The target is an MGMT family protein from Actinomycetes.

Target sequence: MDREEYVEAVLVAVESIPAGSVATYGDIAAFVGQGGPRQVGAIMREYGGGVPWWRVIRASGIPADEVVDQQLQLLRGDGVRVTNGKINLRQVRWDPEEES

Starting nanobody, numbered sequentially along the chain: EVQLVESGGGLVQPGGSLRLSCAASGRFFRFPNLAWFRQAPGQEREFVAGIRAIGGSTLYADSVRGRFTNSRDNSKNTLYLQMNSLRAEDTAVYYCAAVRNNRRDDLSGESEYTYWGQGTLVTVSS

Computed backbone of the complex, before any changes:
């Protein structure tokens, strides 16, 4: 898909994550079917402020340093369990085939 | 490049109504916060109303609460301000403001907004 379609697809994918679920940047790339976690991250940094960006995290389960406190607060507000600054991705990983 | 275009301003009598619109143009924008500010002659620019993209929560300045209603259409990045029971002190140039990527979640902070329209004049006079 072209660049504009790709950016839109990434933002729509992130908007599809329900409260209580979390995706990795790689999960978003796989869902869109194009690009990788670095490309998704660049799009989120540039255009992602108006979508549920806190529901996208690194595969480590650790938030990005710049927004760690804000992201954890928003995740707790979604009902996501946060332990020692980490998310257990196994427990909350977004399954896009599951209706919420 | 983001452009904000306000419309709907004009001359109205006290007690009257106007509906302002702000259309945002540009590529791929989900604005986390949108707001209206106003500036009367000889006054500092002041916050009027703000609205969040997520959750749709709104904040109003005390001077307009109960009289103005802020709303947005996220699919069109369009902000609306319904102004009822207008008073002479509502006379001002009204500005639409937006931020692309603000993580502070401060709706009323003028310095948090990076995109501004050129303004639309509302005059409330007999």
């Amino acid at each position: 898909m072209d660049r504009e379609e790709y950016v839109e697809a990434v933002l729509v994918a992130v908007e599809s994550i329900p409260a209580g679920s979390v995706a990795t940047y790689g999960d978003i790339a796989a869902f869109v079917g194009q690009g990788g976690p670095r490309q998704v991250g660049a799009i989120m940094r540039e255009y992602g402020g108006g979508v549920p960006w806190w529901r996208v995290i690194r595969a480590s389960g650790i938030p990005a340093d710049e927004v760690v406190d804000q992201q954890l607060q928003l995740l707790r507000g979604d009902g996501v369990r946060v332990t020692n600054g980490k998310i257990n991705l196994r427990q909350v990983r977004w399954d896009p085939e599951e209706e919420s | 490049e983001v452009q904000l275009v306000e419309s709907g301003g004009g001359l109205v009598q006290p007690g009257g109504s106007l509906r302002l619109s702000c259309a945002a143009s540009g590529r791929f924008f989900r604005f986390p916060n949108l707001a209206w500010f106003r500036q009367a002659p000889g006054q500092e620019r002041e916050f009027v109303a703000g609205i969040r993209a997520i959750g749709g929560s709104t904040l109003y300045a005390d001077s307009v609460r109960g009289r103005f209603t802020n709303s947005r259409d996220n699919s069109k990045n369009t902000l609306y301000l319904q102004m009822n029971s207008l008073r002479a002190e509502d006379t001002a140039v009204y500005y639409c403001a937006a931020v692309r990527n603000n993580r502070r979640d401060d709706l009323s902070g003028e310095s948090e907004y990076t995109y501004w329209g050129q303004g639309t004049l509302v005059t409330v006079s007999s």

All structures and binding outcomes here are computed predictions, not measurements.

## Variant 1: positions 27, 29, 31

In the binder's CDR1 loop, arginine 27 goes to tyrosine, phenylalanine 29 to methionine and phenylalanine 31 to leucine. Their original contacts are unknown, since the starting design cannot be reliably placed on the target. As a result of these swaps, predicted affinity is lost. The variant's placement is also uncertain, leaving no explanation.

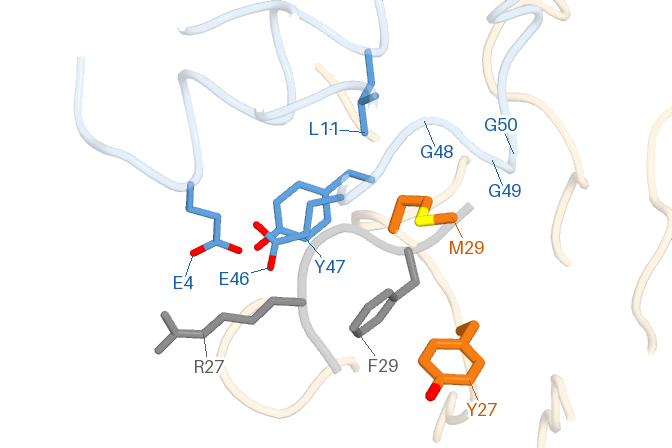
Positions 27 and 29 near target Glu4, Leu11 and Tyr47, with old side chains gray, new ones orange and target residues blue. In every panel, a dashed line is a polar contact in that particular model; a bond that most other predictions lack is treated as absent in the text.

## Variant 2: positions 28, 100

Phenylalanine 28 in CDR1 goes to threonine and arginine 100 in CDR3 to leucine, neither having known contacts. Introducing these swaps lowers predicted affinity. Again no dependable complex emerges, and the starting sequence remains the working design.

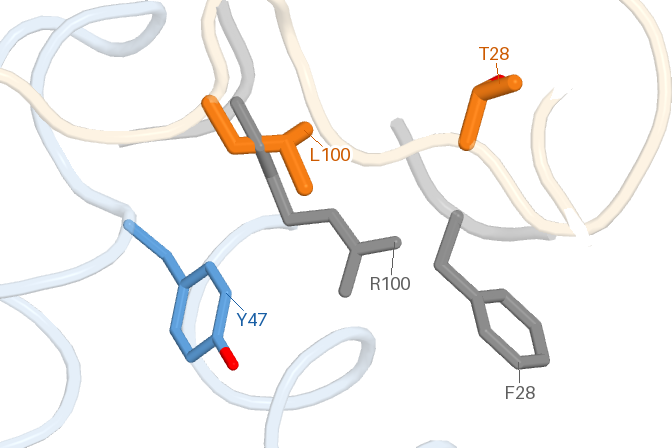
Swaps at 28 and 100 near target Tyr47, with the old binder laid onto the new pose.

## Variant 3: positions 55, 100, 103

Glycine 55 in CDR2 goes to aspartate, and arginines 100 and 103 in CDR3 both go to phenylalanine. The triple swap boosts predicted affinity and becomes the working design.

A defined interface appears. Phe100 forms a backbone-to-backbone hydrogen bond with target Gly49. Phe103 rests against target Gly48, Gly49, Trp53 and Val67, and its backbone hydrogen-bonds to Gln70. Glycines leave the backbone exposed, which plausibly suits a flat ring. Asp55 makes no lasting contact, though no swap can be credited alone.

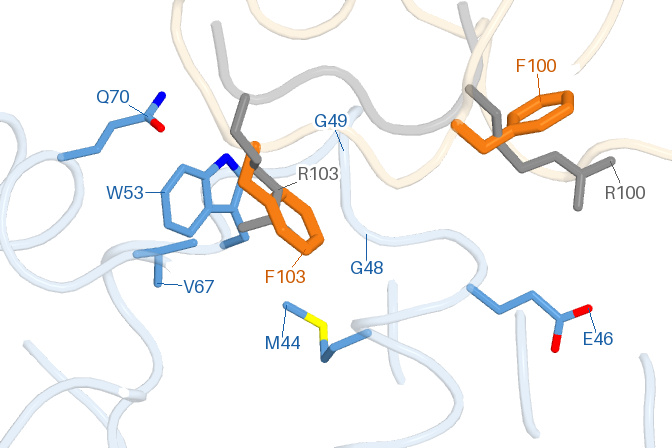
Arginine to phenylalanine at 100 and 103, with target Gly48, Gly49, Trp53 and Gln70.

## Variant 4: positions 27, 54, 100

Arginine 27, salt-bridged to target Glu4, goes to glutamine. Isoleucine 54 in CDR2, lying against target Val51, Pro52 and Trp54, goes to proline, and phenylalanine 100, bonded to Gly49, to tryptophan. With these swaps, predicted binding drops sharply. The complex becomes uncertain; losing a charge pair and reshaping a hydrophobic contact could both contribute.

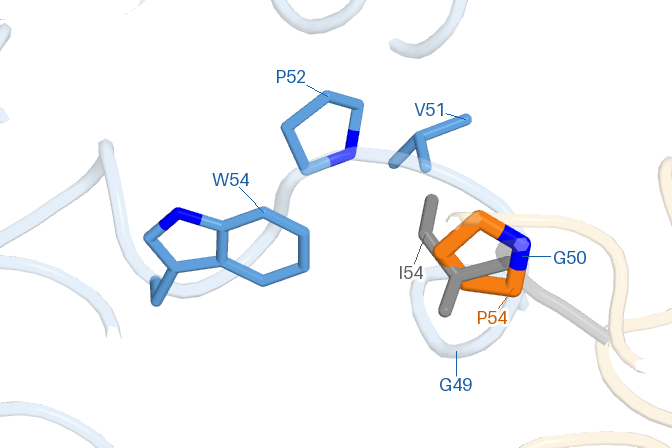
Isoleucine 54 to proline, beside target Val51, Pro52 and Trp54.

## Variant 5: positions 29, 100, 101

Phenylalanine 29, touching target Glu4, Val7, Leu11 and Tyr47, goes to isoleucine. Phenylalanine 100 goes to tyrosine, as does asparagine 101, which meets target Glu46 and hydrogen-bonds to the Arg45 backbone. Given these swaps, the binder is predicted to bind worse. No reliable placement remains, perhaps because the tyrosines crowd CDR3 where it approaches the target backbone.

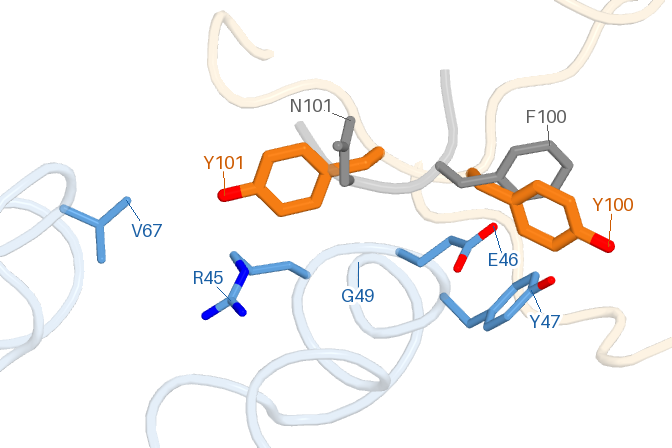
Tyrosine swaps at 100 and 101, near target Arg45, Glu46 and Gly49.

## Variant 6: positions 28, 105, 112

Phenylalanine 28 goes to leucine and, in CDR3, aspartate 105 to asparagine and glutamate 112 to aspartate. Only Asp105 has a steady contact beforehand, a backbone hydrogen bond to target Gln70. In silico, this looks like a major upgrade, and it becomes the working design.

The binder shifts, and Leu28 settles against target Val7, Glu8 and Tyr47, while Asn105 and Asp112 make no steady contact. Binder Phe29 leaves target Glu4 and Val7, and Arg27 loses its Glu4 salt bridge. Binder Glu1 hydrogen-bonds to Tyr47 but sits near the like-charged Glu4. Leucine's fit against the target helix is a plausible, though not isolated, cause.

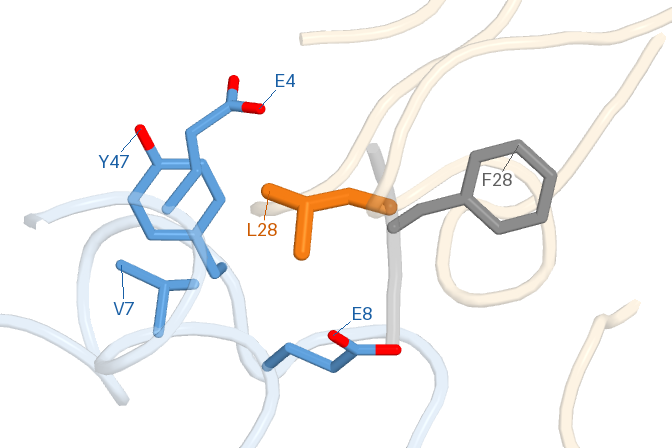
Phenylalanine 28 to leucine near target Val7, Glu8 and Tyr47, with the old binder laid onto the new pose.

## Variant 7: positions 28, 103

Leucine 28 goes to threonine, and phenylalanine 103, now covering target Arg45, Gly48, Gly49 and Trp53, goes to arginine. As a result, much predicted affinity is lost.

The binder shifts again, and Thr28 only grazes target Tyr47. Arg103 keeps Trp53 and the Gln70 bond and gains a salt bridge to target Glu66, but leaves Arg45 and the glycines. The charge pair apparently cannot repay the nonpolar contact lost at the two sites.

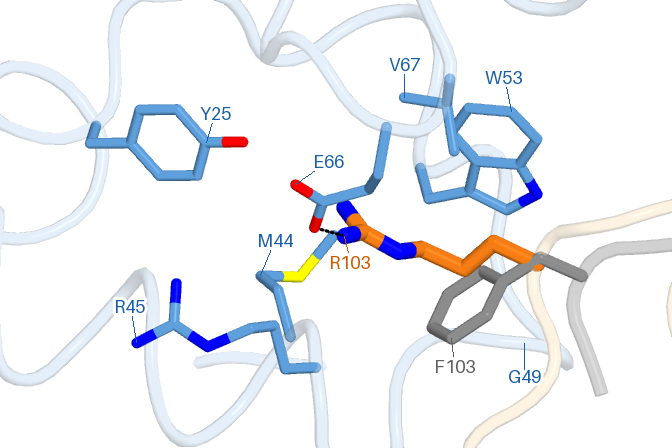
Phenylalanine 103 to arginine, among target Arg45, Trp53 and Glu66.

## Variant 8: positions 32, 106

Proline 32 in CDR1 goes to alanine and aspartate 106 in CDR3 to threonine; neither steadily touches the target. Introducing the pair raises predicted affinity, and both swaps join the working design.

The new residues make no steady contact either. However, binder Arg27 gains a backbone hydrogen bond to target Glu4, Leu28 also reaches Glu4, and binder Glu1 withdraws from Glu4 and Tyr47. The benefit is probably indirect, perhaps through a reseated CDR1 and less charge repulsion.

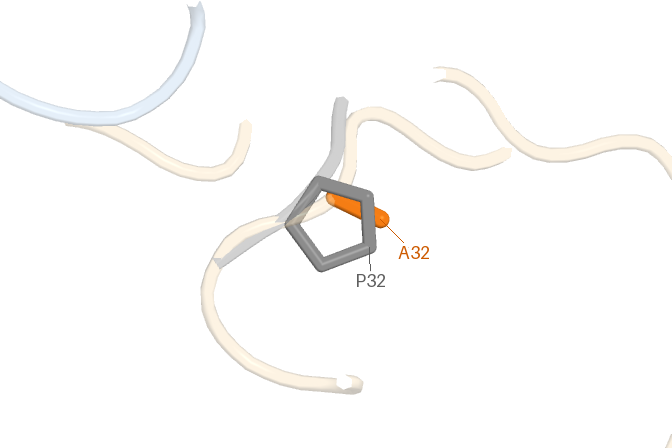
Proline 32 to alanine, with no target residue close enough to draw.

## Variant 9: positions 28, 103

Leucine 28, against target Glu4, Val7, Glu8 and Tyr47, goes to isoleucine, and phenylalanine 103, over the glycines, to proline. The pair compromises predicted affinity. Ile28 trades target Glu4 for Leu11, while Pro103 keeps only Trp53 and the Gln70 bond. Both remain nonpolar, suggesting that shape matters too.

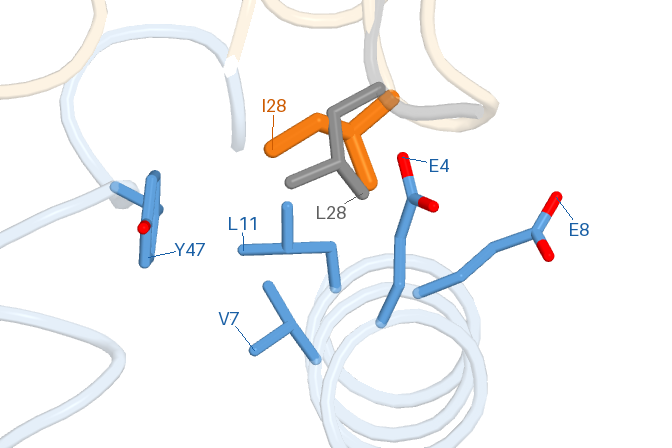
Leucine 28 to isoleucine, with target Glu4, Val7, Glu8, Leu11 and Tyr47.

## Variant 10: positions 28, 103

From the same contacts, leucine 28 goes to valine and phenylalanine 103 to glycine. With these swaps, predicted binding falls steeply. Val28 gains target Leu11 but loses Glu4 and Tyr47, and Gly103 holds nothing steadily. Gains elsewhere, including a hydrogen bond from binder Asn101 to the target's Arg45 backbone, seem not to offset the missing bulk.

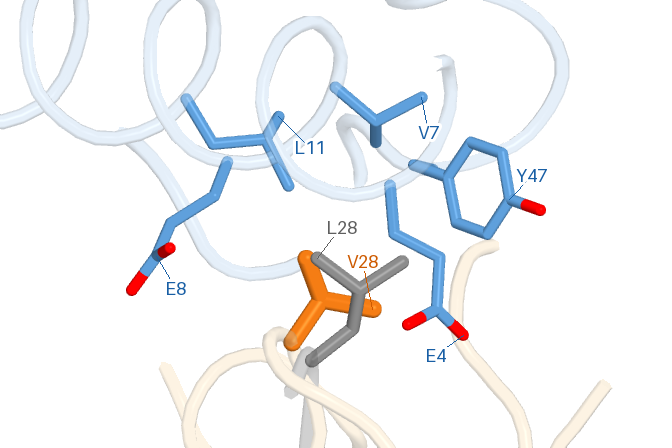
Leucine 28 to valine, near target Val7, Glu8, Leu11 and Tyr47.

## Variant 11: positions 26, 27, 100

Glycine 26, brushing target Glu4, goes to glutamate. So does arginine 27, which lies along target Glu4, Glu5 and Glu8 and salt-bridges to Glu8. Phenylalanine 100, now against target Tyr47, goes to valine. The binder is expected to bind much worse. Its placement becomes unreliable, consistent with repulsion between the new glutamates and the acidic helix, though Val100 may contribute.

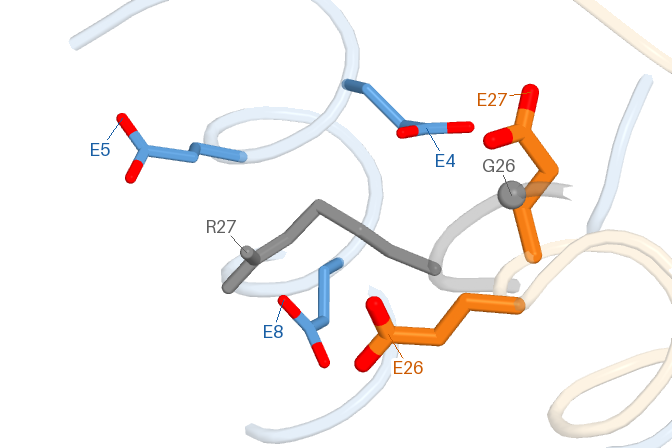
Glutamate swaps at 26 and 27 near target Glu4, Glu5 and Glu8, laid onto the earlier pose.

## Variant 12: positions 31, 101, 103

Phenylalanine 31, touching target Leu11 and Val51, goes to tryptophan; asparagine 101, against Glu46, to glycine; and phenylalanine 103, over the glycines, to leucine. Computationally, this looks like a severe downgrade. No trustworthy complex forms, so crowding at 31 and lost contact in CDR3 are only possibilities.

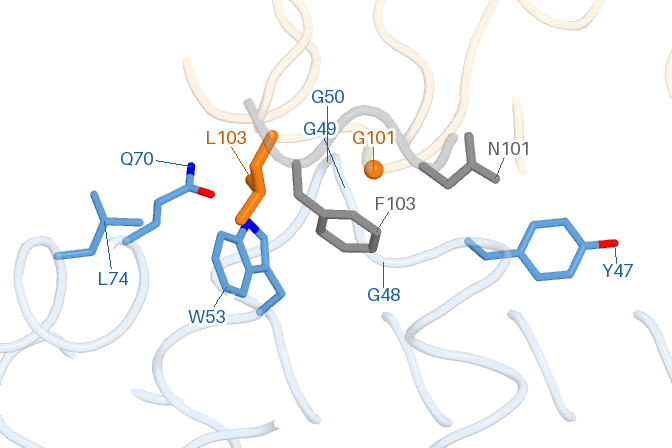
Swaps at 101 and 103 near target Gly48, Gly49 and Trp53, laid onto the earlier pose.

## Variant 13: positions 28, 103, 104

Leucine 28, on the target helix, goes to methionine, phenylalanine 103 to leucine, and arginine 104, which skims target Gln70, to lysine. As a result, predicted affinity falls a long way. Met28 exchanges target Glu4 for Leu11, and Lys104 has no stable partner. Leu103 keeps Trp53 and the Gln70 bond but misses Arg45 and the glycines, suggesting it cannot replace a flat ring.

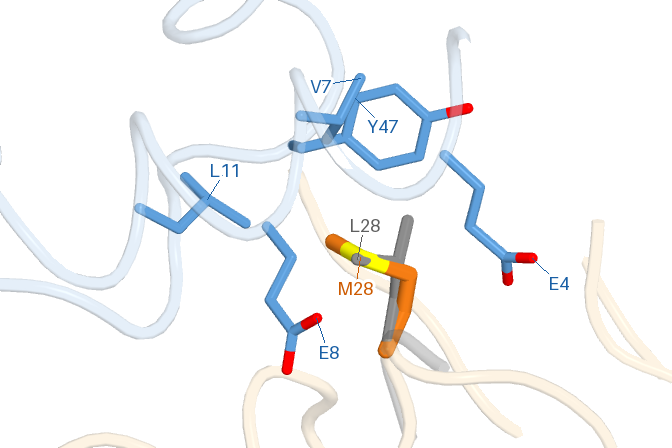
Leucine 28 to methionine, with target Glu4, Val7, Leu11 and Tyr47.

## Variant 14: positions 28, 103

Leucine 28, beside target Val7 and Tyr47, goes to asparagine, and phenylalanine 103, beside Trp53, to leucine. Introducing these swaps greatly lowers predicted affinity. The binder has no dependable position; a polar amide probably suits the surface at Val7 poorly, compounding the loss of the ring.

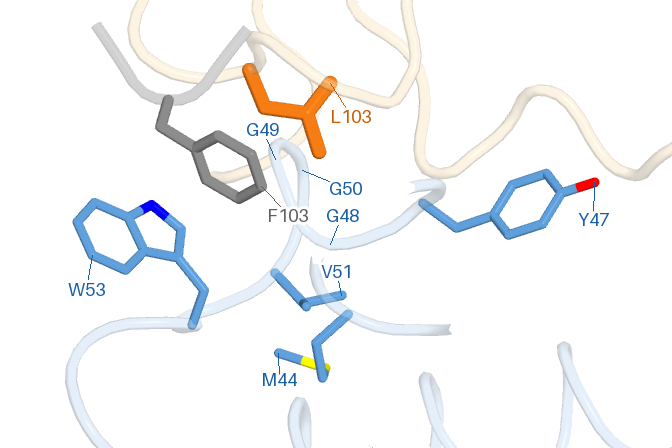
Phenylalanine 103 to leucine near target Gly48, Gly49 and Trp53, laid onto the earlier pose.

## Variant 15: positions 28, 103

At the same two sites, leucine 28 goes to phenylalanine and phenylalanine 103 to tryptophan. The pair badly compromises predicted affinity. Phe28 keeps leucine's partners, but binder Arg27 loses its backbone bond to target Glu4. Trp103 retains target Arg45, Trp53 and Gln70 yet leaves both glycines. Larger rings may simply seat less well.

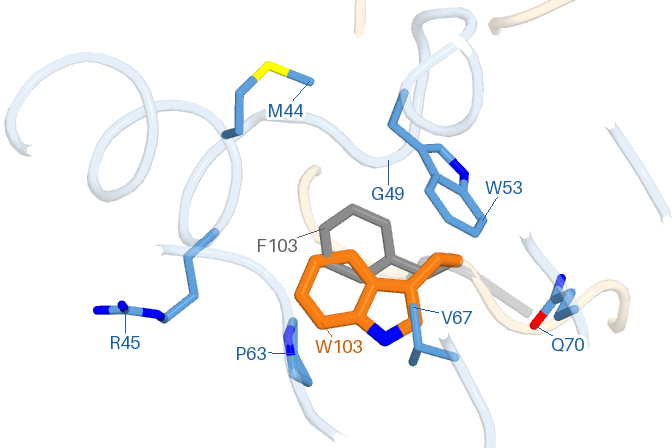
Phenylalanine 103 to tryptophan, with target Arg45, Gly49, Trp53 and Gln70.

## Variant 16: positions 30, 101

Arginine 30 in CDR1, salt-bridged to target Glu15, goes to tyrosine, and asparagine 101, against target Glu46, to lysine. With these swaps, predicted binding goes far down. The arrangement becomes uncertain. Tyrosine cannot keep the salt bridge, and lysine may fit poorly near target Arg45.

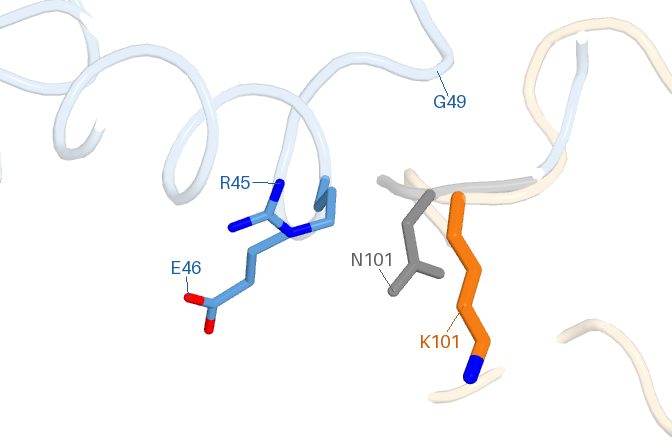
Asparagine 101 to lysine near target Arg45 and Glu46, laid onto the earlier pose.

## Variant 17: positions 100, 104

Phenylalanine 100, touching target Tyr47 and bonded to Gly49, goes to glutamine, and arginine 104, at the edge of Gln70, to serine. The binder is predicted to bind worse. Gln100 keeps both contacts and adds a backbone bond to target Gly48, while Ser104 still skims Gln70. The contacts do not explain the decline, although a ring may suit Tyr47 better.

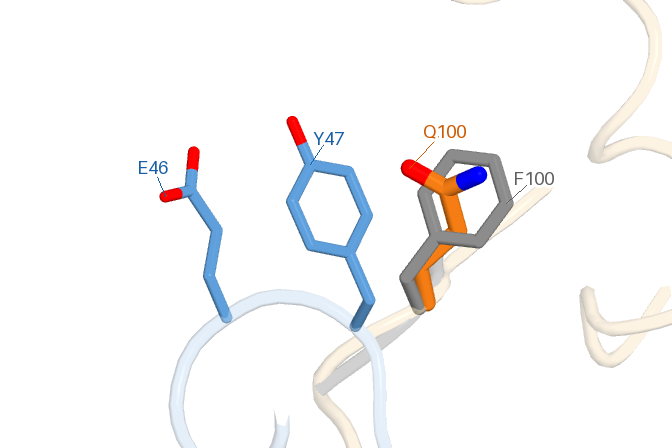
Phenylalanine 100 to glutamine, beside target Glu46 and Tyr47.

## Variant 18: positions 26, 28, 31

Glycine 26, near target Glu4, goes to proline; leucine 28, on the helix, to phenylalanine; and phenylalanine 31, against target Leu11 and Val51, to glycine. In silico, this looks like a large downgrade. The binder cannot be placed with confidence, plausibly because proline constrains CDR1 while glycine removes a hydrophobic contact.

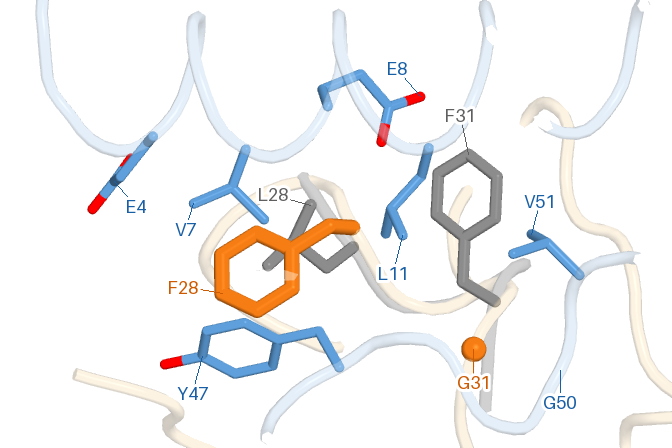
Swaps at 28 and 31, near target Val7, Leu11, Tyr47 and Val51.

## Variant 19: positions 28, 103

Leucine 28, touching target Glu4, Val7, Glu8 and Tyr47, goes to phenylalanine, and phenylalanine 103, over the glycines, to glycine. As a result, predicted affinity is greatly reduced. Phe28 keeps those partners, but as in variant 15, binder Arg27 loses its backbone bond, hinting that the ring displaces CDR1. Gly103 only brushes target Trp53 and Gln70, and binder Asn101 leaves Glu46.

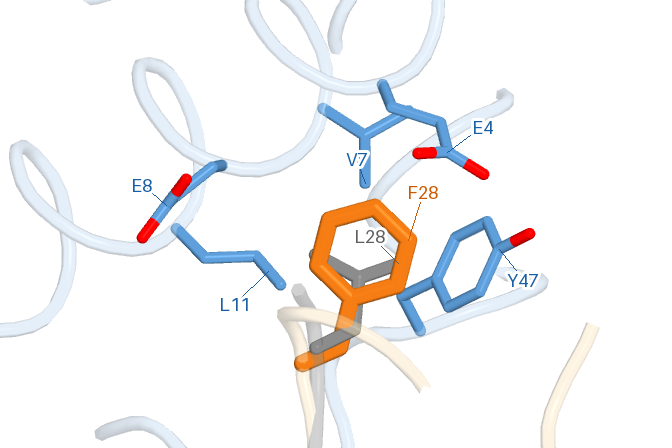
Leucine 28 to phenylalanine, with target Glu4, Val7, Glu8 and Tyr47.

## What the predictions favor

Variant 8 is the best design overall, with a confidently modelled interface and far better predicted binding than the start. It carries Leu28, Ala32, Asp55, Phe100, Phe103, Asn105, Thr106 and Asp112.

Final sequence: EVQLVESGGGLVQPGGSLRLSCAASGRLFRFANLAWFRQAPGQEREFVAGIRAIDGSTLYADSVRGRFTNSRDNSKNTLYLQMNSLRAEDTAVYYCAAVFNNFRNTLSGESDYTYWGQGTLVTVSS

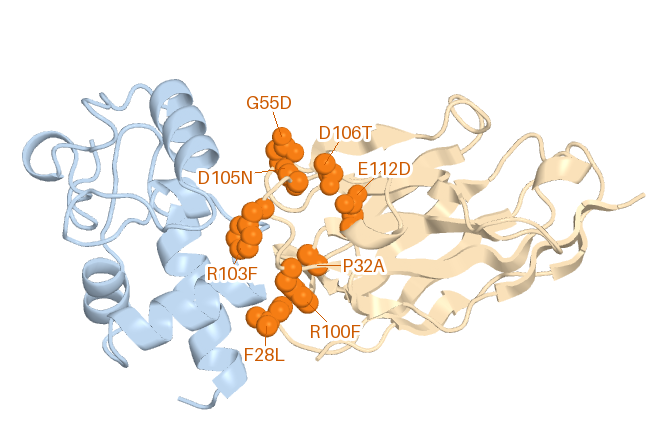
The final complex, target pale blue and binder pale orange, with side chains that differ from the start as orange spheres.

Along the target's acidic helix, the predictions favor positive charge around a nonpolar core in CDR1. Binder Arg27 and Arg30 pair with target Glu8 and Glu15, Leu28 fits against Val7 and Tyr47, and Phe31 meets Leu11 and Val51. In CDR2, small Ala53 touches target Gly50, and hydrophobic Ile54 lies against Val51, Pro52 and Trp54.

In CDR3, they favor phenylalanine at 100, against target Tyr47 with a backbone bond to Gly49, and a compact asparagine at 101 beside Glu46. Position 103 is best served by phenylalanine, the only residue tried that is seen to cover Arg45, Gly48, Gly49 and Trp53 together.

Since swaps always come in groups, individual preferences remain inferences. The predictions argue against acidic residues facing the helix, removing the CDR1 arginines or Phe31, polar or differently shaped side chains at 28, and smaller, larger or charged replacements for Phe103.